Client: The site on TonB, an energy transducer from Rheinheimera sp., features a helix glutamate facing an arginine of my nanobody.

The target sequence is MKKSCLLLVSAIISSSACSNLNQSSEIEYLDLVGDKEAVESYWVVDRVVVPGYPATAGKNGISGCVEFTLIIDANGKPQNMAVIKSFPGSTFNKKAYEALRKFRWAPGASNTQKQPVLTTIQLDFTTQKSVNHAEAYSACKI

The starting nanobody is EVQLVESGGGVVQPGGSLRLSCVASRINFSLREMAWYRQTPGNQRDWLATINHEGTTEYADSVKGRFTVSRDNAKNTVYLQMNSLRPEDTALYYCRDQFYGYWGQGTLVTVSS

Backbone model:
Amino acid sequence: MKKSCLLLVSAIISSSACSNLNQSSEIEYLDLVGDKEAVESYWVVDRVVVPGYPATAGKNGISGCVEFTLIIDANGKPQNMAVIKSFPGSTFNKKAYEALRKFRWAPGASNTQKQPVLTTIQLDFTTQKSVNHAEAYSACKI
Amino acid sequence: EVQLVESGGGVVQPGGSLRLSCVASRINFSLREMAWYRQTPGNQRDWLATINHEGTTEYADSVKGRFTVSRDNAKNTVYLQMNSLRPEDTALYYCRDQFYGYWGQGTLVTVSS
């Protein structure tokens, strides 16, 4: 077994760059869930795709969100995208997934090793005729 | 650290206008969807307007036609032009980075005769 704590001096002070593989993902990553500023130090979003609005939700004035976990891989692409929170129900999941899989990141200035990271992203859905603003704020902070 | 700093709040008479600014630092602003919210005491924050990275805007019905959101990517700034102000527009106004949910500190708008 190899320790991967030697991946990157600056990133490794936090990550140790260890290669003890997480067998479930096949991608070695640094867990940065809950630390969005650290994520931004490693990976800067380079392409954003606006999700389509589901027609029924738009017609009925429904706002909501979908939150994913994902790995930003060494090529700046989203991998292992999984929904961890959504509101209301699965209403927005398909449109959110279709958009998020097209997002791209570029390495941050200090991420010369292109260290993959685990993070979360919430995609928000708001509409002019929202009838559920209070619920959407409570669930999604939108 | 990421910062969103609102300014331009103040006291204005009904029917008046104000322009709010929100300056972002340490984010790649041109790719961020930005939004304006407001909050009155004892209530949740209410969404008002969004401007996406392509410049497309959307407004809550309560402000449509009176408020205009815009952005200047060279200045890392999102604006809220508020016209025909009413006493019910009195609130703390916040900007938000919709990508990661960063909030500013808020700027107070008071509309009173």
């Amino acid at each position: 077994m190899k320790k991967s704590c030697l991946l990157l001096v600056s990133a490794i002070i936090s990550s140790s760059a260890c290669s003890n593989l997480n067998q479930s993902s096949e991608i070695e990553y640094l867990d940065l869930v809950g630390d969005k500023e650290a994520v931004e130090s490693y990976w800067v979003v380079d392409r954003v795709v606006v999700p389509g609005y589901p027609a029924t939700a738009g017609k009925n004035g429904i706002s909501g969100c979908v939150e994913f976990t994902l790995i930003i891989d060494a090529n700046g692409k989203p991998q292992n995208m999984a929904v961890i929170k959504s509101f209301p129900g699965s209403t927005f999941n398909k449109k959110a997934y279709e958009a998020l899989r097209k997002f791209r990141w570029a390495p941050g200035a200090s991420n010369t090793q292109k260290q993959p990271v685990l993070t979360t992203i919430q995609l928000d859905f708001t509409t002019q005729k929202s009838v559920n603003h209070a619920e959407a704020y409570s669930a999604c902070k939108i | 650290e990421v910062q969103l700093v609102e300014s331009g709040g103040g006291v204005v008479q009904p029917g008046g206008s104000l322009r709010l600014s929100c300056v972002a630092s340490r984010i790649n602003f041109s790719l961020r969807e930005m939004a304006w919210y407001r909050q009155t005491p004892g209530n949740q924050r209410d969404w008002l307007a969004t401007i996406n990275h392509e410049g497309t805007t959307e407004y809550a019905d309560s402000v449509k036609g009176r408020f205009t959101v815009s952005r200047d990517n060279a200045k890392n700034t999102v604006y809220l032009q508020m016209n025909s102000l009413r006493p019910e527009d009195t609130a703390l106004y916040y900007c938000r980075d919709q990508f990661y949910g960063y909030w500013g500190q808020g700027t107070l708008v008071t509309v009173s005769s």

Consultant: That is target E40, numbering each chain sequentially rather than by an antibody scheme. All structures and outcomes here are computed, not measured. We compare each candidate with the template, the best design so far.

Client: Quick check on R32I: gain, loss or wash?

Consultant: A large predicted loss. Binder R32, in CDR1, forms the salt bridge with target E40. Isoleucine has no charge to offer, and no reliable binding pose emerges, suggesting that this pair helps anchor the complex.

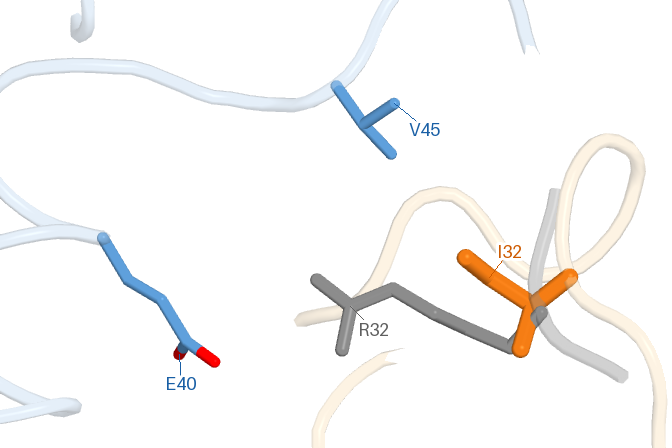
R32I near target E40 and V45, with the old side chain gray, the new one orange and target residues blue. Throughout, dashed lines are the polar contacts of just the one model drawn; the discussion ignores those that don't recur across predictions.

Client: How does F99L compare with the template?

Consultant: It is predicted to outperform it, and becomes the template. In CDR3, phenylalanine lies against target V45 and F103, while leucine keeps only V45. Binder Y100 now reaches target I121, and binder D61 forms a backbone hydrogen bond with target Q128, though other contacts fade. The smaller hydrophobic side chain may let the loop settle better.

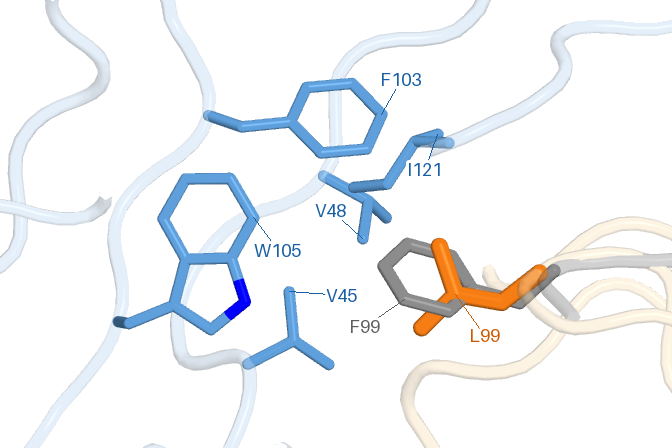
F99L among target V45, V48, F103, W105 and I121.

Client: True or false: N28R+Q98H binds less tightly than the template.

Consultant: True, by prediction. In CDR1, R28 preserves the asparagine's contacts with target V44 and V45 and adds a salt bridge to D46. Position 98 in CDR3 still only grazes target Q122 and D124. Binder E58 stops packing against target Q128, but the contacts don't readily explain the decline.

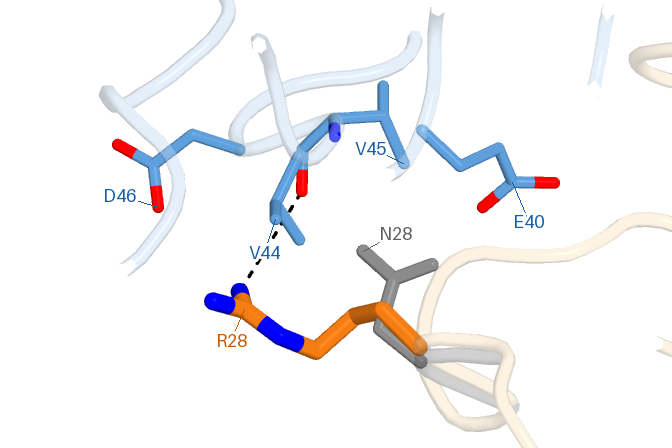
N28R beside target E40, V44, V45 and D46.

Client: Your verdict on H53R+Y100G: tighter, looser or the same?

Consultant: Much looser in the prediction, with no dependable pose. Binder H53, in CDR2, rests on target V48, and Y100, in CDR3, on K36, E40 and I121. Glycine removes that broad aromatic surface, while arginine brings charge to a hydrophobic contact. Either could be responsible.

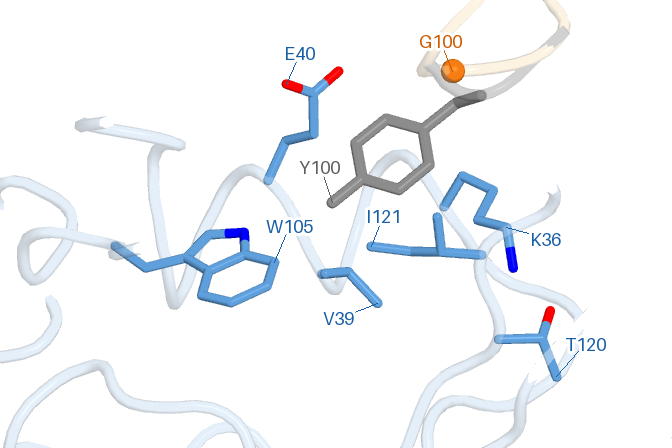
Y100G laid onto the template's pose, near target K36, E40, W105 and I121.

Client: Should Y102S go into affinity maturation?

Consultant: No, it is predicted to undermine binding severely. This CDR3 tyrosine leans on target K36 and hydrogen-bonds to E40, whereas serine makes no lasting contact. Binder V2 loses its hydrogen bond to target E37, and binder E1 and D97 approach the like charges of target E37 and E40. The ring probably helps position the nanobody against this acidic helix.

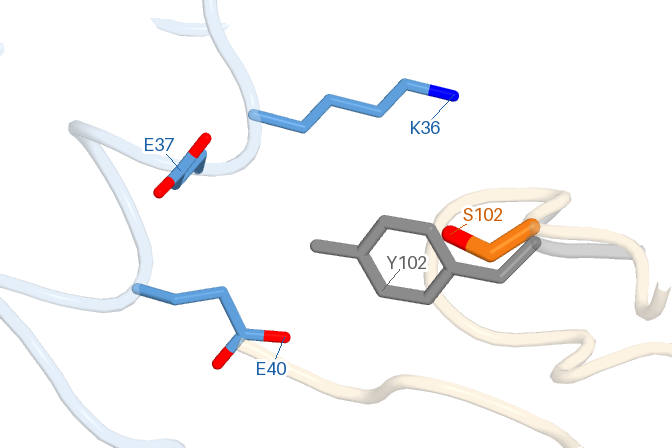
Y102S next to target K36, E37 and E40.

Client: We are deciding what to keep. Should Q98G+L99F bind worse than the template?

Consultant: Yes, it is expected to. G98 remains peripheral. F99 extends from target V45 to V48, F103 and I121 and forms a backbone hydrogen bond with Q122. However, binder Y100 loses target I121, and binder E33 nears the similarly charged target D124. The ring may crowd its neighbour, or glycine may loosen the loop.

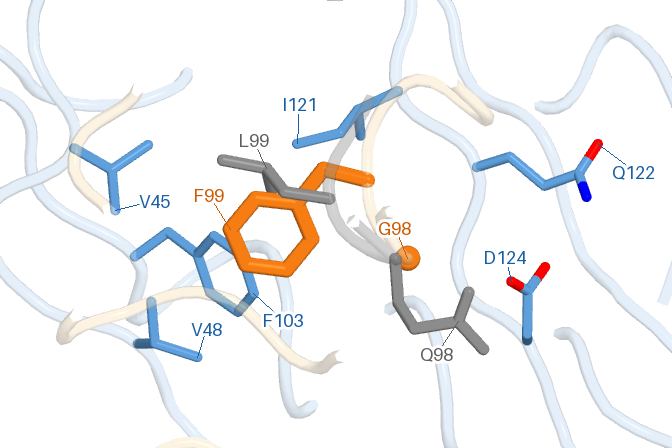
Q98G+L99F with target V45, V48, F103, I121, Q122 and D124.

Client: Is Q98P+L99Y a gain, a loss or a wash?

Consultant: A large computed loss. P98 presses against target D124, and Y99 trades V45 for V48, F103, L123 and a backbone hydrogen bond with Q122. Binder Y102 loses its hydrogen bond to target E40. A rigid proline beside a bulky ring may distort CDR3, but their effects can't be separated.

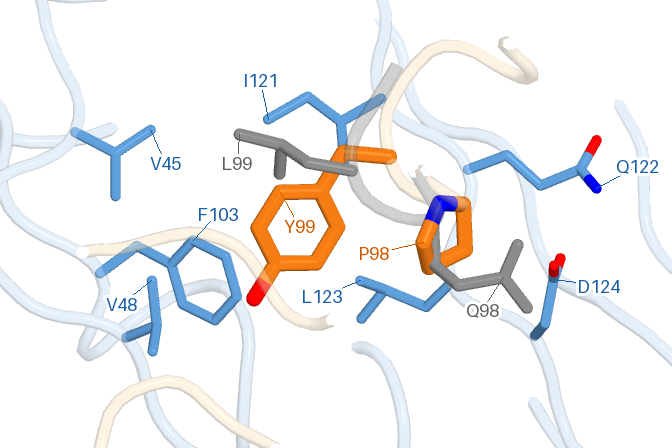
Q98P+L99Y with target V45, V48, F103, Q122, L123 and D124.

Client: Evaluate E58S+Y100H against the template.

Consultant: It is predicted to underperform. In CDR2, E58 touches target Q128 and hydrogen-bonds to its backbone, while the shorter serine holds neither contact. H100 keeps target K36 and hydrogen-bonds to E40, but gives up I121. Both mutations shorten a side chain, so lost reach could matter at either.

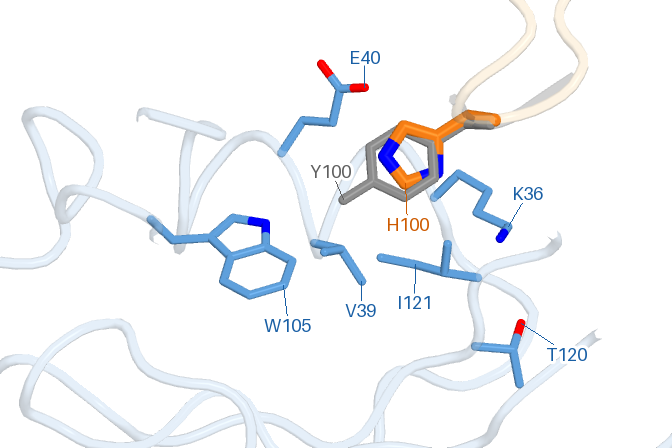
Y100H near target K36, E40, W105 and I121.

Client: True or false: N28V+Y102N weakens binding.

Consultant: True, and greatly, according to the prediction. V28 stays against target V44 but cannot make the asparagine's hydrogen bond to the V45 backbone. N102 only brushes target K36, losing the bond to E40, and binder V2 leaves target E37. The resemblance to Y102S suggests that the missing tyrosine contributes.

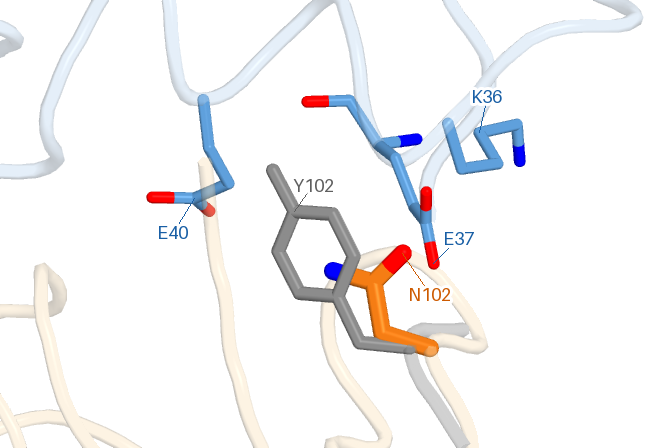
Y102N near target K36, E37 and E40, with the old binder laid onto the new pose.

Client: Is N28S+Y100N tighter, looser or the same?

Consultant: Far looser, as modelled. S28 scarcely reaches target V44 and V45, losing the hydrogen bond to the latter's backbone. N100, like histidine, keeps target K36 and bonds to E40 but misses I121. Binder E33 and D97 also approach target D124 and E40, acid against acid. Lost packing and repulsion may both contribute.

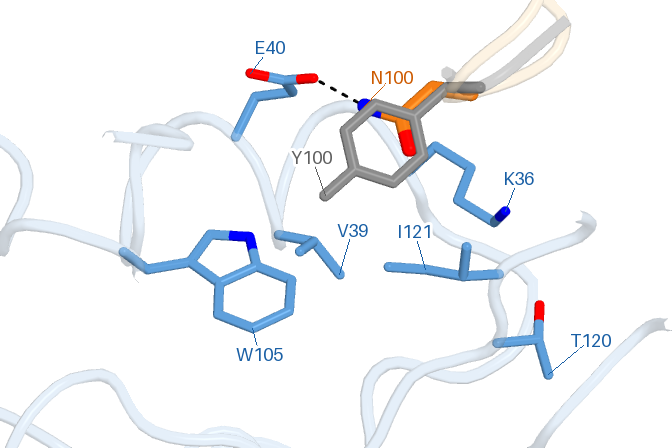
Y100N near target K36, E40, W105 and I121.

Client: Does L99K belong in the maturation round?

Consultant: No, predicted binding suffers badly, and no convincing pose is found. Leucine sits against target V45 in a hydrophobic patch, where burying lysine's charge would probably be costly.

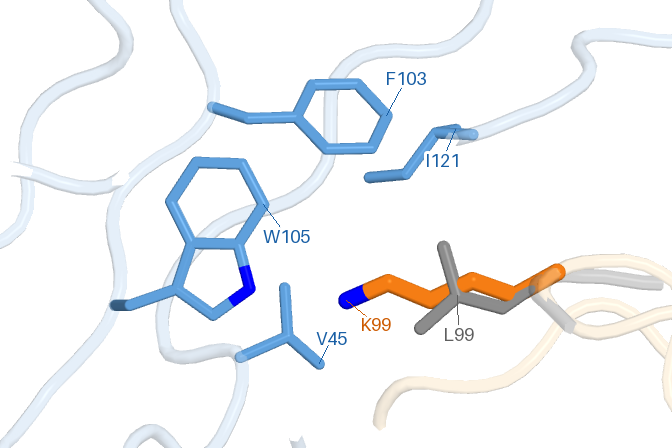
L99K laid onto the template's pose, among target V45, F103, W105 and I121.

Client: Should we expect E58K+Y59Q to bind worse than the template?

Consultant: No, it is predicted to bind better, and becomes the template. In CDR2, position 58 switches its hydrogen bond from the backbone of target Q128 to that of T126, while position 59 barely meets Q128 before or after. Binder K64 loses its bond to Q128. Lysine's long hydrogen-bond donor may suit this loop, though Y59Q could also contribute.

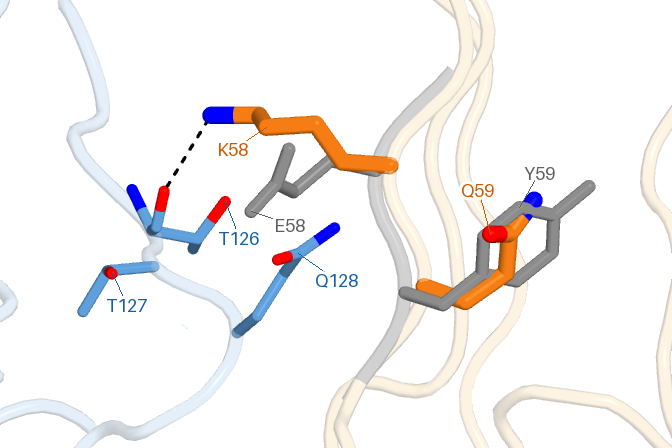
E58K+Y59Q beside target T126, T127 and Q128.

Client: Gain, loss or wash for R96N+Q98K?

Consultant: A predicted gain, so the template takes both mutations. The salt bridge to target D124 changes hands within CDR3. N96 drops it and makes no consistent contact, while K98, replacing a glutamine that hardly reached D124, both pairs with it and packs against it. Position 98 may be the better place for that positive charge.

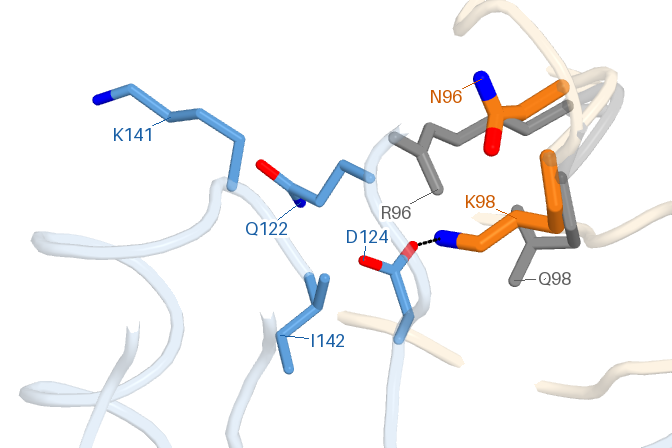
R96N+Q98K with target Q122, D124, K141 and I142.

Client: How does R32M+L99Y measure up?

Consultant: It is predicted to fall far below the template. Neutral M32 loses the salt bridge to target E40 and merely skims V45. Y99 again leaves target V45, this time for V48, F103 and I121, and binder V2 loses target E37. Both mutations echo earlier setbacks, so neither takes sole blame.

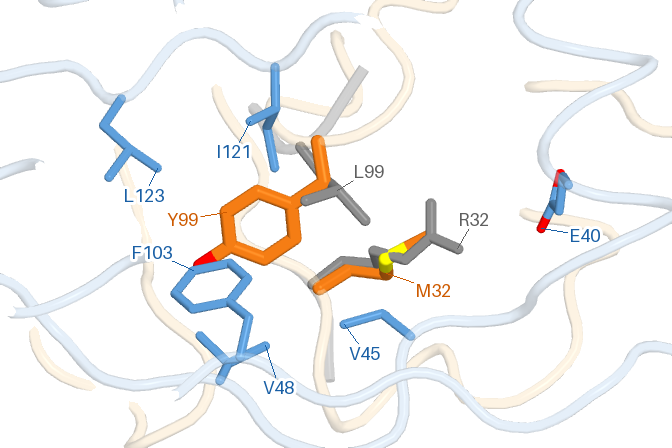
R32M+L99Y with target E40, V45, V48, F103, I121 and L123.

Client: True or false: K58E+L99F binds less tightly than the template.

Consultant: True, by a wide predicted margin. E58 returns from the backbone of target T126 to that of Q128, and F99 adds target F103 and I121 to its V45 contact. Binder D61 stops packing against target Q128 and K129, and binder E54 replaces N52 against target V50. Undoing both mutations appears to shift the interface unfavorably, despite the ring's extra contacts.

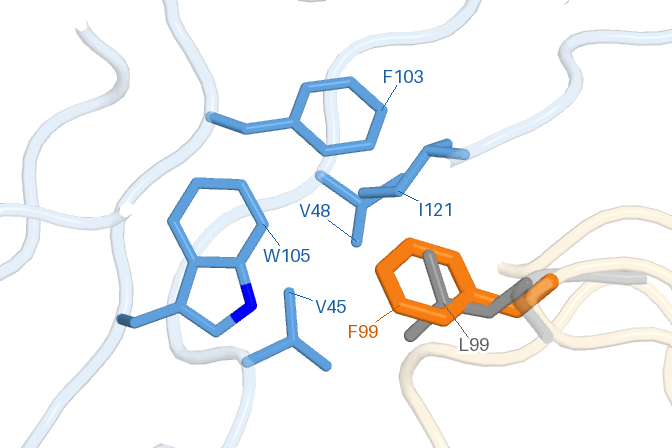
L99F among target V45, V48, F103, W105 and I121.

Client: Which design is best overall?

Consultant: The one carrying E58K+Y59Q+R96N+Q98K+F99L. It has a confidently modelled interface and is predicted to bind far better than the start.

Its sequence is EVQLVESGGGVVQPGGSLRLSCVASRINFSLREMAWYRQTPGNQRDWLATINHEGTTKQADSVKGRFTVSRDNAKNTVYLQMNSLRPEDTALYYCNDKLYGYWGQGTLVTVSS

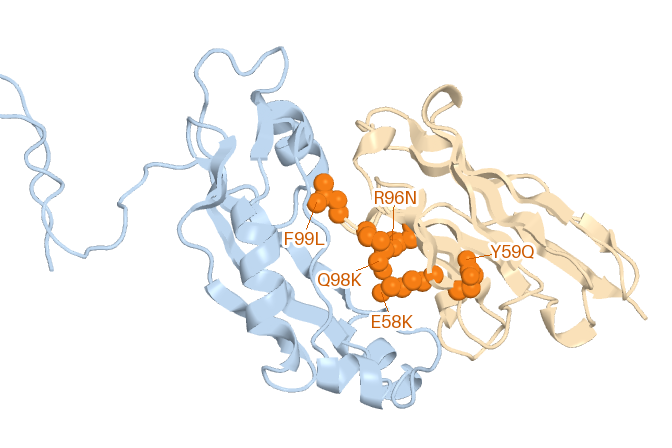
The final complex, with the target pale blue, the binder pale orange and side chains that differ from the start as orange spheres.

Client: What does this target want from a binder?

Consultant: At the target helix bearing K36 and E40, the predictions favor binder R32 for the salt bridge and tyrosines at 100 and 102 for broad packing and hydrogen bonds. Against target V45, they favor leucine at 99, with N28 bonding to the V45 backbone. They also favor lysine at 98 for target D124 and lysine at 58 for the T126 backbone, although those arrive paired with R96N and Y59Q, respectively.

They argue against neutralizing position 32, shrinking either tyrosine, placing lysine or an aromatic ring at 99, or letting binder acids approach target E37, E40 or D124. Extra contacts alone don't ensure better predicted binding.